Interviewer: The starting design is an 82-residue minibinder against a TfuA-like protein from the Burkholderia cepacia complex.

Target: MLKNTFNECIVFTGPTRATSRSMANDSSVQWRGPIRRGDLAELVSTYAPTNVAIVDGIFHSYPAVGHSEINEALQKGWRIWGLSSMGAIRAAEMAEFGMRGYGKVYKMFVDDEDFSDDEVTLIHNSDAPYEALSEPLVHFRVFLSSLVEQGIANFQEHDVILQSLKSRWYGYRTIELVERLLERHLANSADALRQMVNFDHFRFKAHDLMQFISEKPWMEKDESNNFERQIAI

Starting design: MDELIEFLEAFGIEVEHPDDEDDPEGMNRYFGRLFDEFQEKIVDNPNLSPSEKQAILKKFHKLMQKYMIEYEDLEEEEEEED

Here is the predicted structure of the unmutated complex.
Amino acid sequence: MLKNTFNECIVFTGPTRATSRSMANDSSVQWRGPIRRGDLAELVSTYAPTNVAIVDGIFHSYPAVGHSEINEALQKGWRIWGLSSMGAIRAAEMAEFGMRGYGKVYKMFVDDEDFSDDEVTLIHNSDAPYEALSEPLVHFRVFLSSLVEQGIANFQEHDVILQSLKSRWYGYRTIELVERLLERHLANSADALRQMVNFDHFRFKAHDLMQFISEKPWMEKDESNNFERQIAI
Amino acid sequence: MDELIEFLEAFGIEVEHPDDEDDPEGMNRYFGRLFDEFQEKIVDNPNLSPSEKQAILKKFHKLMQKYMIEYEDLEEEEEEED
């Protein structure tokens, strides 16, 4: 008996999920590791079309998932979202082909032509649970912008620190490094350092994933398949 | 630097010194290349368990950060002499 597959979502993630707090089990979500080139093609050849969310992918050690592979899946009726990391980049690049973007990091890639994969790249373990060893540049960008909005840093201090991070290999970008840069470059680093204690506030990659799973944008309003959505608010 | 070189050479990675330590873009590419070569040697090694890979990667990362700190300390010292 064939089941309606549009109530479930296959989610390719790695370090983004590992840096989130534990999410409750959700029978509508099928977790996979970071996406590699060929993963979508294999799904398309094996299963009927359903929902896919690309979050994390492999940037450096293996071929990245390419535009032609994503487009072929879209043309065969698969619904594909991108968020947080490689997925956000691909969604920004392929919106005109029907790939769906989600979240704050995706919007940043849409809004700023200068963003590259460096914004979301980090060092992480190669095996599950893919725990991160460094922090992606985009999180420090969000943090530093917040310091300016709060008046804790001025624009020159912000720009010096951000350019210092950008000039380094992405693997150096850690909380410890940024704490050193704050102490070196801010006239008053005390307030900024206090906010590093609660750095989760700035981890938009993780926020986007948590919100995506909570909101379930892949679910259609079909009363026969999702009776929890019958009630209007 | 010597500790990092010895570590990498234990895994069969020949380490060339960077062409110009005053070239930030060159240094960025140099460290990225070293990491990629190291990770390929470790990720594809069938004799390593996941926990062994994790420990080795953490050690590599710490050695790279130690080198970065030494590099920045030398630059800071030169600026103070002016």
């Amino acid at each position: 008996m064939l089941k309606n597959t549009f109530n479930e979502c296959i989610v390719f993630t790695g370090p983004t999920r590992a840096t989130s707090r534990s999410m409750a089990n959700d029978s509508s979500v099928q977790w996979r590791g970071p996406i590699r080139r060929g993963d979508l093609a294999e799904l398309v050849s094996t299963y009927a079309p359903t929902n896919v969310a690309i979050v994390d992918g492999i940037f450096h050690s293996y071929p990245a998932v390419g535009h032609s592979e994503i487009n072929e899946a879209l043309q065969k009726g698969w619904r594909i979202w991108g968020l947080s990391s490689m997925g956000a980049i691909r969604a920004a690049e392929m919106a005109e082909f029907g790939m769906r973007g989600y979240g704050k990091v995706y919007k940043m890639f849409v809004d700023d032509e200068d963003f590259s994969d460096d914004e979301v790249t980090l060092i992480h373990n190669s095996d599950a649970p893919y725990e991160a060893l460094s922090e992606p540049l985009v999180h420090f960008r969000v943090f530093l912008s917040s310091l300016v909005e709060q008046g804790i840093a001025n624009f020159q201090e912000h720009d010096v620190i951000l350019q210092s991070l950008k000039s380094r290999w992405y693997g150096y970008r850690t909380i410890e490094l940024v704490e050193r840069l704050l102490e070196r470059h801010l006239a008053n680093s005390a307030d900024a350092l206090r906010q590093m204690v609660n750095f989760d506030h700035f981890r938009f990659k993780a926020h986007d994933l948590m919100q995506f799973i909570s909101e379930k944008p892949w679910m259609e309003k079909d009363e026969s398949n999702n009776f929890e959505r019958q009630i209007a608010i | 630097m010597d500790e990092l070189i010895e570590f990498l050479e234990a895994f069969g990675i020949e380490v060339e010194h960077p062409d110009d330590e005053d070239d930030p873009e060159g240094m960025n590419r140099y460290f990225g290349r070293l990491f990629d070569e190291f990770q390929e040697k470790i990720v594809d090694n069938p004799n390593l368990s996941p926990s062994e890979k994790q420990a080795i990667l953490k050690k590599f990362h710490k050695l790279m950060q130690k080198y970065m700190i030494e590099y920045e300390d030398l630059e800071e010292e030169e600026e103070e002499e002016d």

How does it sit?

Designer: Its second and third helices lie against target I123, L133, W169 and Y172, with salt bridges to target D127, R168 and R184. All structures and outcomes here are computed predictions, plausible but unconfirmed by measurement.

Interviewer: What happens with binder mutations F31W, L57D and E79G?

Designer: F31 touches target W169 and Y172, L57 meets target I123 and L133, and E79 pairs with target R184. Predicted binding is far weaker, with no reliable placement. Burying a charge at 57 could be costly, though the mutations aren't separated.

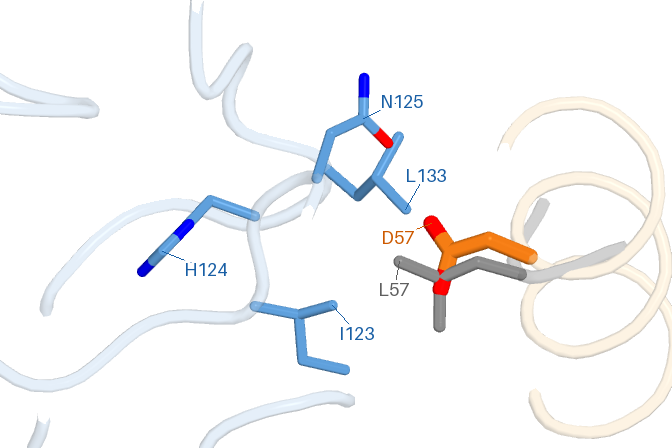
L57D overlaid on the earlier pose near target I123 and L133, with the old side chain gray, the new orange and target residues blue. Here and below, any dashes link polar atoms that lie close in one sampled model; the description keeps to bonds found in a majority of the models.

Interviewer: And Y30L, L57I and M68A?

Designer: Y30 has no stable contact, L57 meets target I123 and L133, and M68 rests on target Y172. This candidate ranks far lower. Its pose is uncertain, but reshaping 57 and shortening 68 may loosen hydrophobic packing.

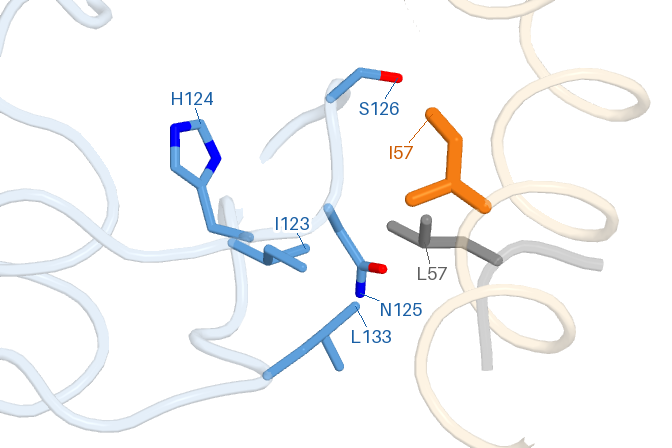
L57I near target I123, N125 and L133.

Interviewer: What about G32V with M68F?

Designer: G32 grazes target W169, and M68 rests on target Y172. It's a predicted loss. Valine packs against that tryptophan and phenylalanine reaches target R168, Y172 and L177, but hydrogen bonds to target S61 and Y62 disappear. The added bulk may disturb the fit.

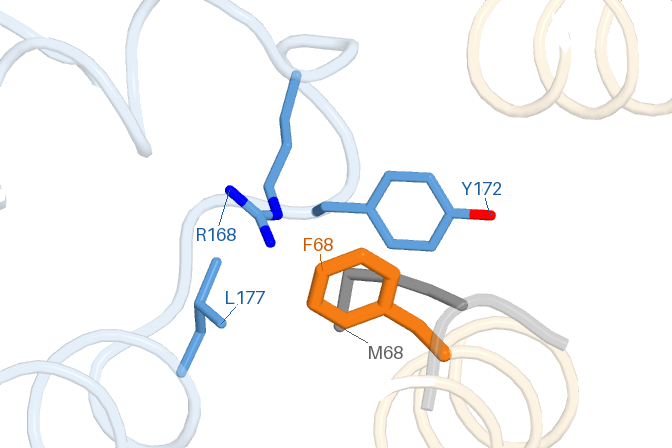
M68F beside target R168, Y172 and L177.

Interviewer: How do G32L, F35K and L57H fare?

Designer: G32 and F35 lie by target W169, F35 and L57 touch target I123, and L57 also meets target L133. The predicted loss is large, and no dependable pose emerges. Lysine and histidine probably suit this greasy patch poorly.

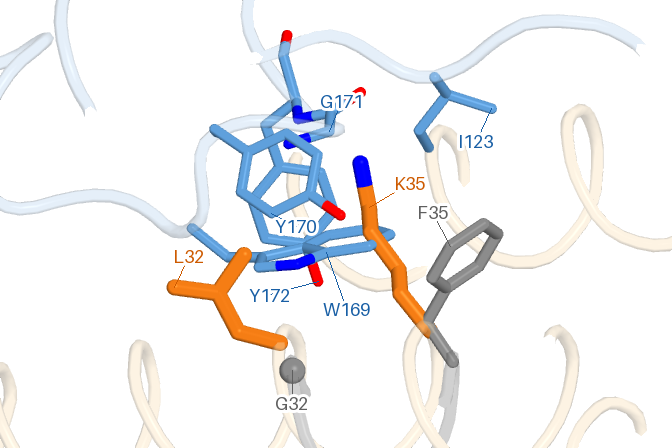
G32L and F35K overlaid on the earlier pose near target I123, W169 and Y172.

Interviewer: And D44N, Q54I and Q65V?

Designer: D44 hydrogen-bonds to target Y62, Q54 touches target N125, and Q65 contacts target Y172 and T174. The candidate ranks lower. I54 keeps its neighbor, but N44 and V65 lack the old hydrogen bonds, which may contribute.

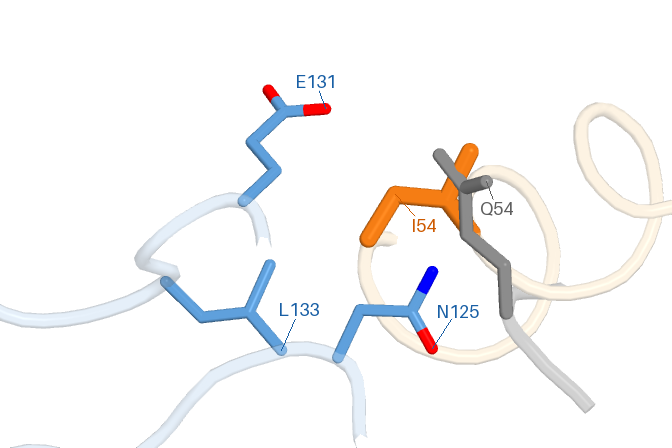
Q54I near target N125, E131 and L133.

Interviewer: What of N28D, Q54I and M68A?

Designer: N28 lies against target R168 and W169, bonding to the latter's backbone; Q54 touches target N125, and M68 target Y172. Predicted binding is weaker. D28 pairs with target R168 and bonds to Y172, while I54 and A68 keep their partners. Losing the backbone bond, and binder K53's salt bridge to target D127, may outweigh the additions.

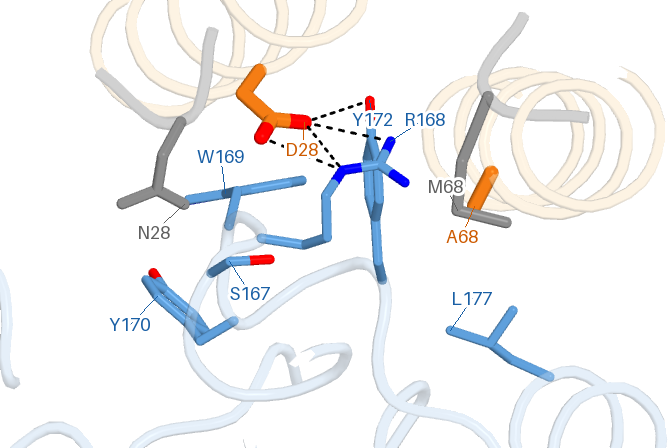
N28D and M68A near target R168, W169 and Y172.

Interviewer: How about V43Q, Q65V and E72D?

Designer: V43 touches target S126, Q65 contacts target Y172 and T174, and E72 pairs with target R168. This ranks higher than the start and becomes the best design so far. Q43 hydrogen-bonds to target S61, V65 rests on target Y172, and D72 keeps the salt bridge while bonding to that tyrosine. The shorter acid may fit more snugly, but no mutation earns sole credit.

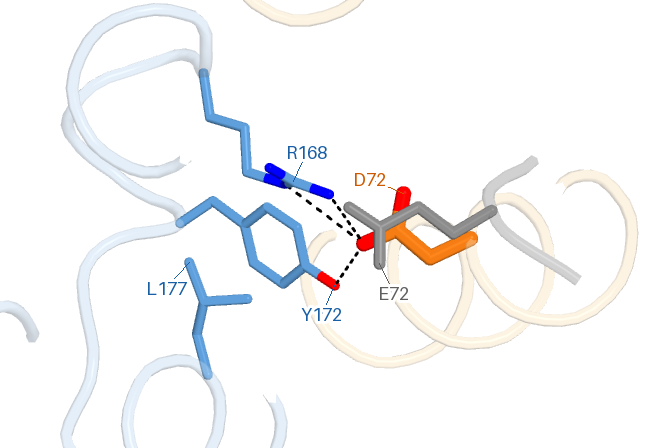
E72D beside target R168, Y172 and L177.

Interviewer: On that design, what do F31A and Q54I do?

Designer: F31 now touches target W169, and Q54 target N125. There's a predicted gain, so both carry forward. A31 meets target W169 and Y172, and I54 keeps its partner. The binder shifts, bringing F35 to target L133, H61 to target I123, and Q39 to target H124's backbone. Alanine may make room, although those contacts also appeared in a losing candidate containing Q54I.

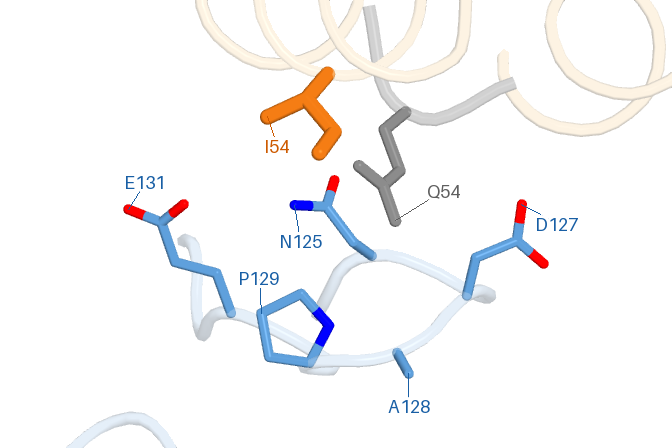
Q54I near target N125, D127 and E131.

Interviewer: And F35M with D72Y?

Designer: F35 spans target I123, L133 and W169, while D72 pairs with target R168. Predicted binding weakens. M35 retains only the tryptophan, and Y72 trades the salt bridge for packing against target R168 and Y172. Salt bridges form elsewhere, but apparently don't compensate.

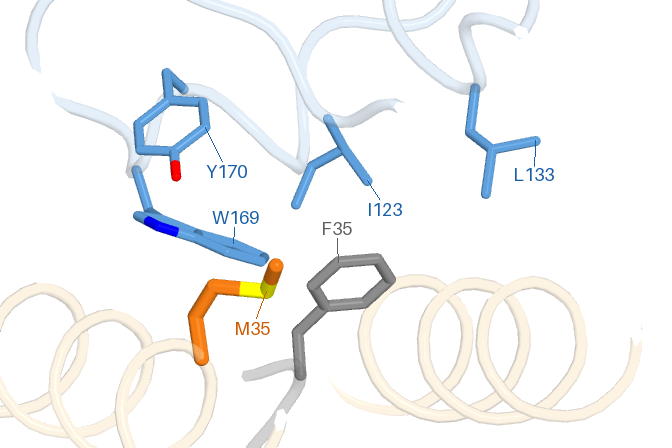
F35M near target I123, L133 and W169.

Interviewer: What about Y30F and M64L?

Designer: Y30 has no lasting contact, and M64 touches target W169. The pair ranks lower. F30 and L64 show the same pattern, so the contacts don't explain it.

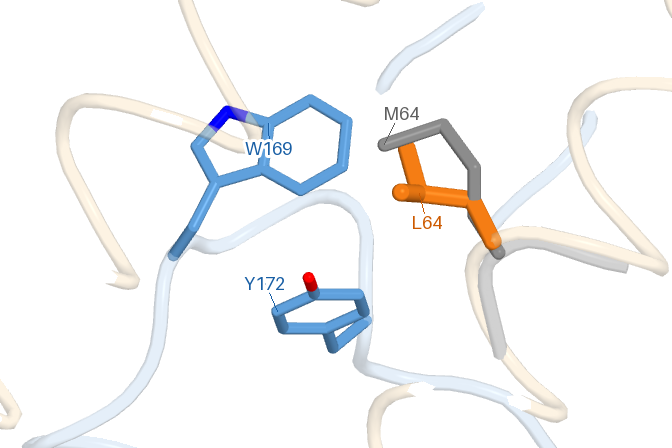
M64L beside target W169 and Y172.

Interviewer: How do F35L, Q43Y and M68Q compare?

Designer: F35 spans target I123, L133 and W169; Q43 now bonds to target S126; M68 meets target R168, Y172 and L177. The ranking is essentially unchanged, and none is kept. L35 loses target L133, Y43 packs without the hydrogen bond, and Q68 keeps methionine's neighbors. Extra packing from binder L57, F60 and M64 may offset the losses.

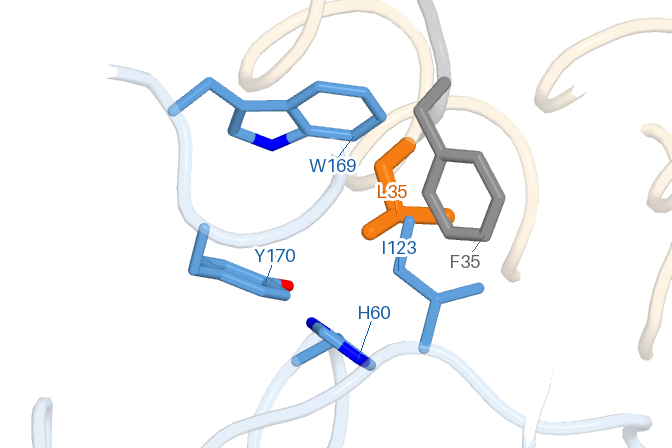
F35L near target I123 and W169, with the old binder overlaid on the new pose.

Interviewer: And A31V, F35E and I54T?

Designer: A31 touches target W169 and Y172, F35 covers the same hydrophobic patch, and I54 meets target N125. The result is a predicted loss. In a shifted pose, V31 keeps its partners, E35 bonds to target W169 and Y170, and T54 to target S126 and D127. These hydrogen bonds probably can't replace phenylalanine's packing.

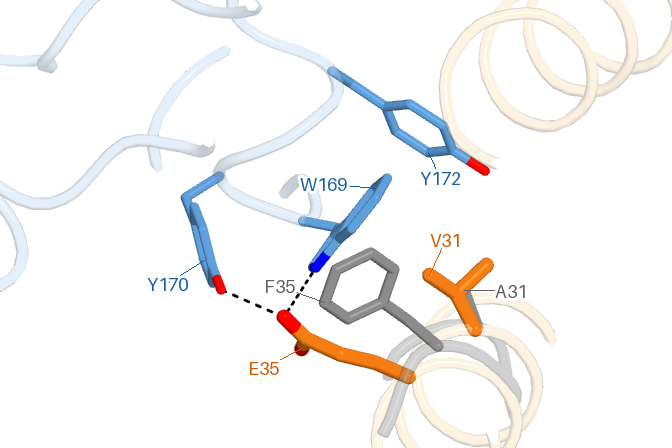
F35E and A31V near target W169, Y170 and Y172, with the old binder overlaid on the new pose.

Interviewer: What comes of Q43Y, H61I and M68D?

Designer: Q43 bonds to target S126, H61 touches target I123 and L133 and bonds to G171's backbone, and M68 meets target R168, Y172 and L177. It ranks far lower, without a trustworthy pose. Q43Y was tolerated earlier, so suspicion falls on isoleucine's inability to make histidine's bond, or on the charge at 68.

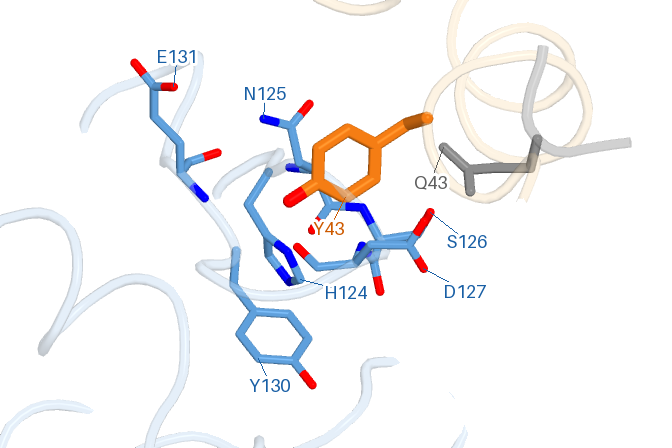
Q43Y overlaid on the earlier pose near target N125, S126 and D127.

Interviewer: And L57W, M68S and E76S?

Designer: L57 touches target L133, M68 lies among target R168, Y172 and L177, and E76 pairs with target R184. Predicted binding is much weaker, and the placement is unclear. Tryptophan may crowd its site, while the serines likely give up packing and a salt bridge.

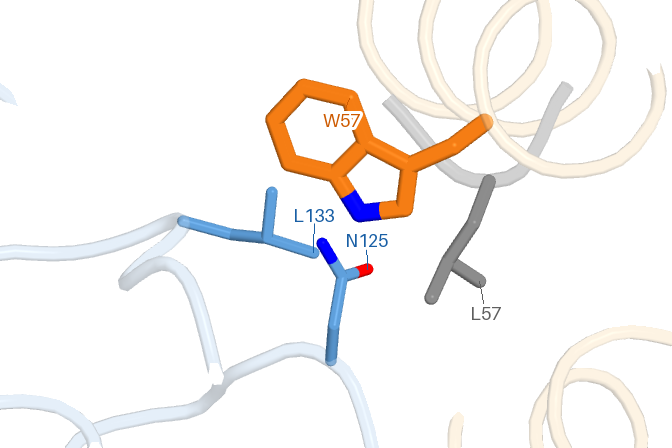
L57W overlaid on the earlier pose near target N125 and L133.

Interviewer: What about N28W with E76D?

Designer: N28 bonds to the backbone of target S167 and W169, and E76 pairs with target R184. This ranks lower. D76 keeps the salt bridge, but W28 makes no stable contact, so the missing backbone bonds are the likelier cause.

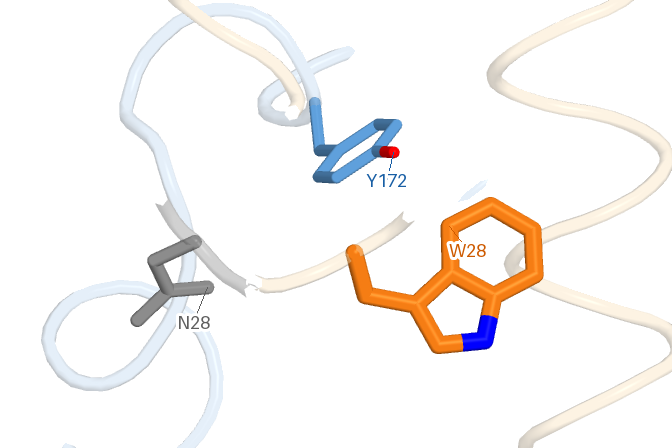
N28W near target Y172, with the old binder overlaid on the new pose.

Interviewer: How do A10K, P50V and E80A fare?

Designer: None of the old residues consistently touches the target in the best design so far. Predicted binding is stronger, and all are kept. V50 rests against target D127, while K10 and A80 remain unengaged. That packing may help, as might changes in charge or helix stability.

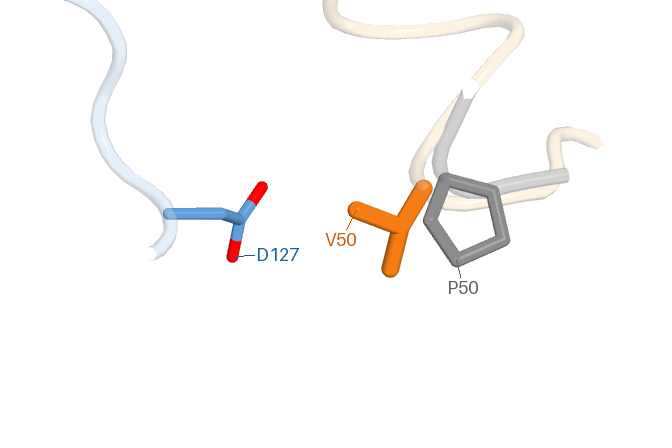
P50V beside target D127.

Interviewer: Which design is best overall?

Designer: That one, carrying A10K, F31A, V43Q, P50V, Q54I, Q65V, E72D and E80A. It ranks far higher than the start, with a confidently predicted interface.

Final design: MDELIEFLEKFGIEVEHPDDEDDPEGMNRYAGRLFDEFQEKIQDNPNLSVSEKIAILKKFHKLMVKYMIEYDDLEEEEEAED

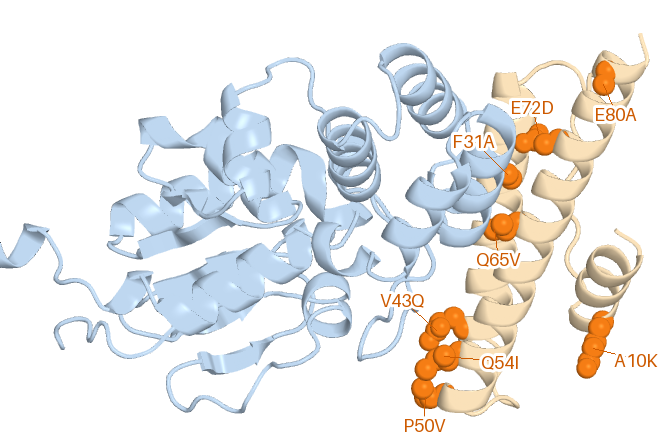
The final complex, with the target pale blue, the binder pale orange and side chains that differ from the start as orange spheres.

Interviewer: So what does this target want from a binder?

Designer: The predictions favor a hydrophobic center, with binder F35, L57 and M64 covering target I123, L133 and W169, a small residue at 31, and a long, flexible one at 68 against target Y172. They favor polar side chains that reach the target's backbone, namely N28, Q39 and H61. Toward the edges, they favor nonpolar V50 and I54 along the target loop at N125 and D127, and acidic D72, D73 and E76 facing target R168, R180 and R184.

Because mutations came in groups, each preference is an inference. On that footing, the predictions argue against replacing L57, adding bulk at 28 or 32, putting charge at 35, or shortening 68.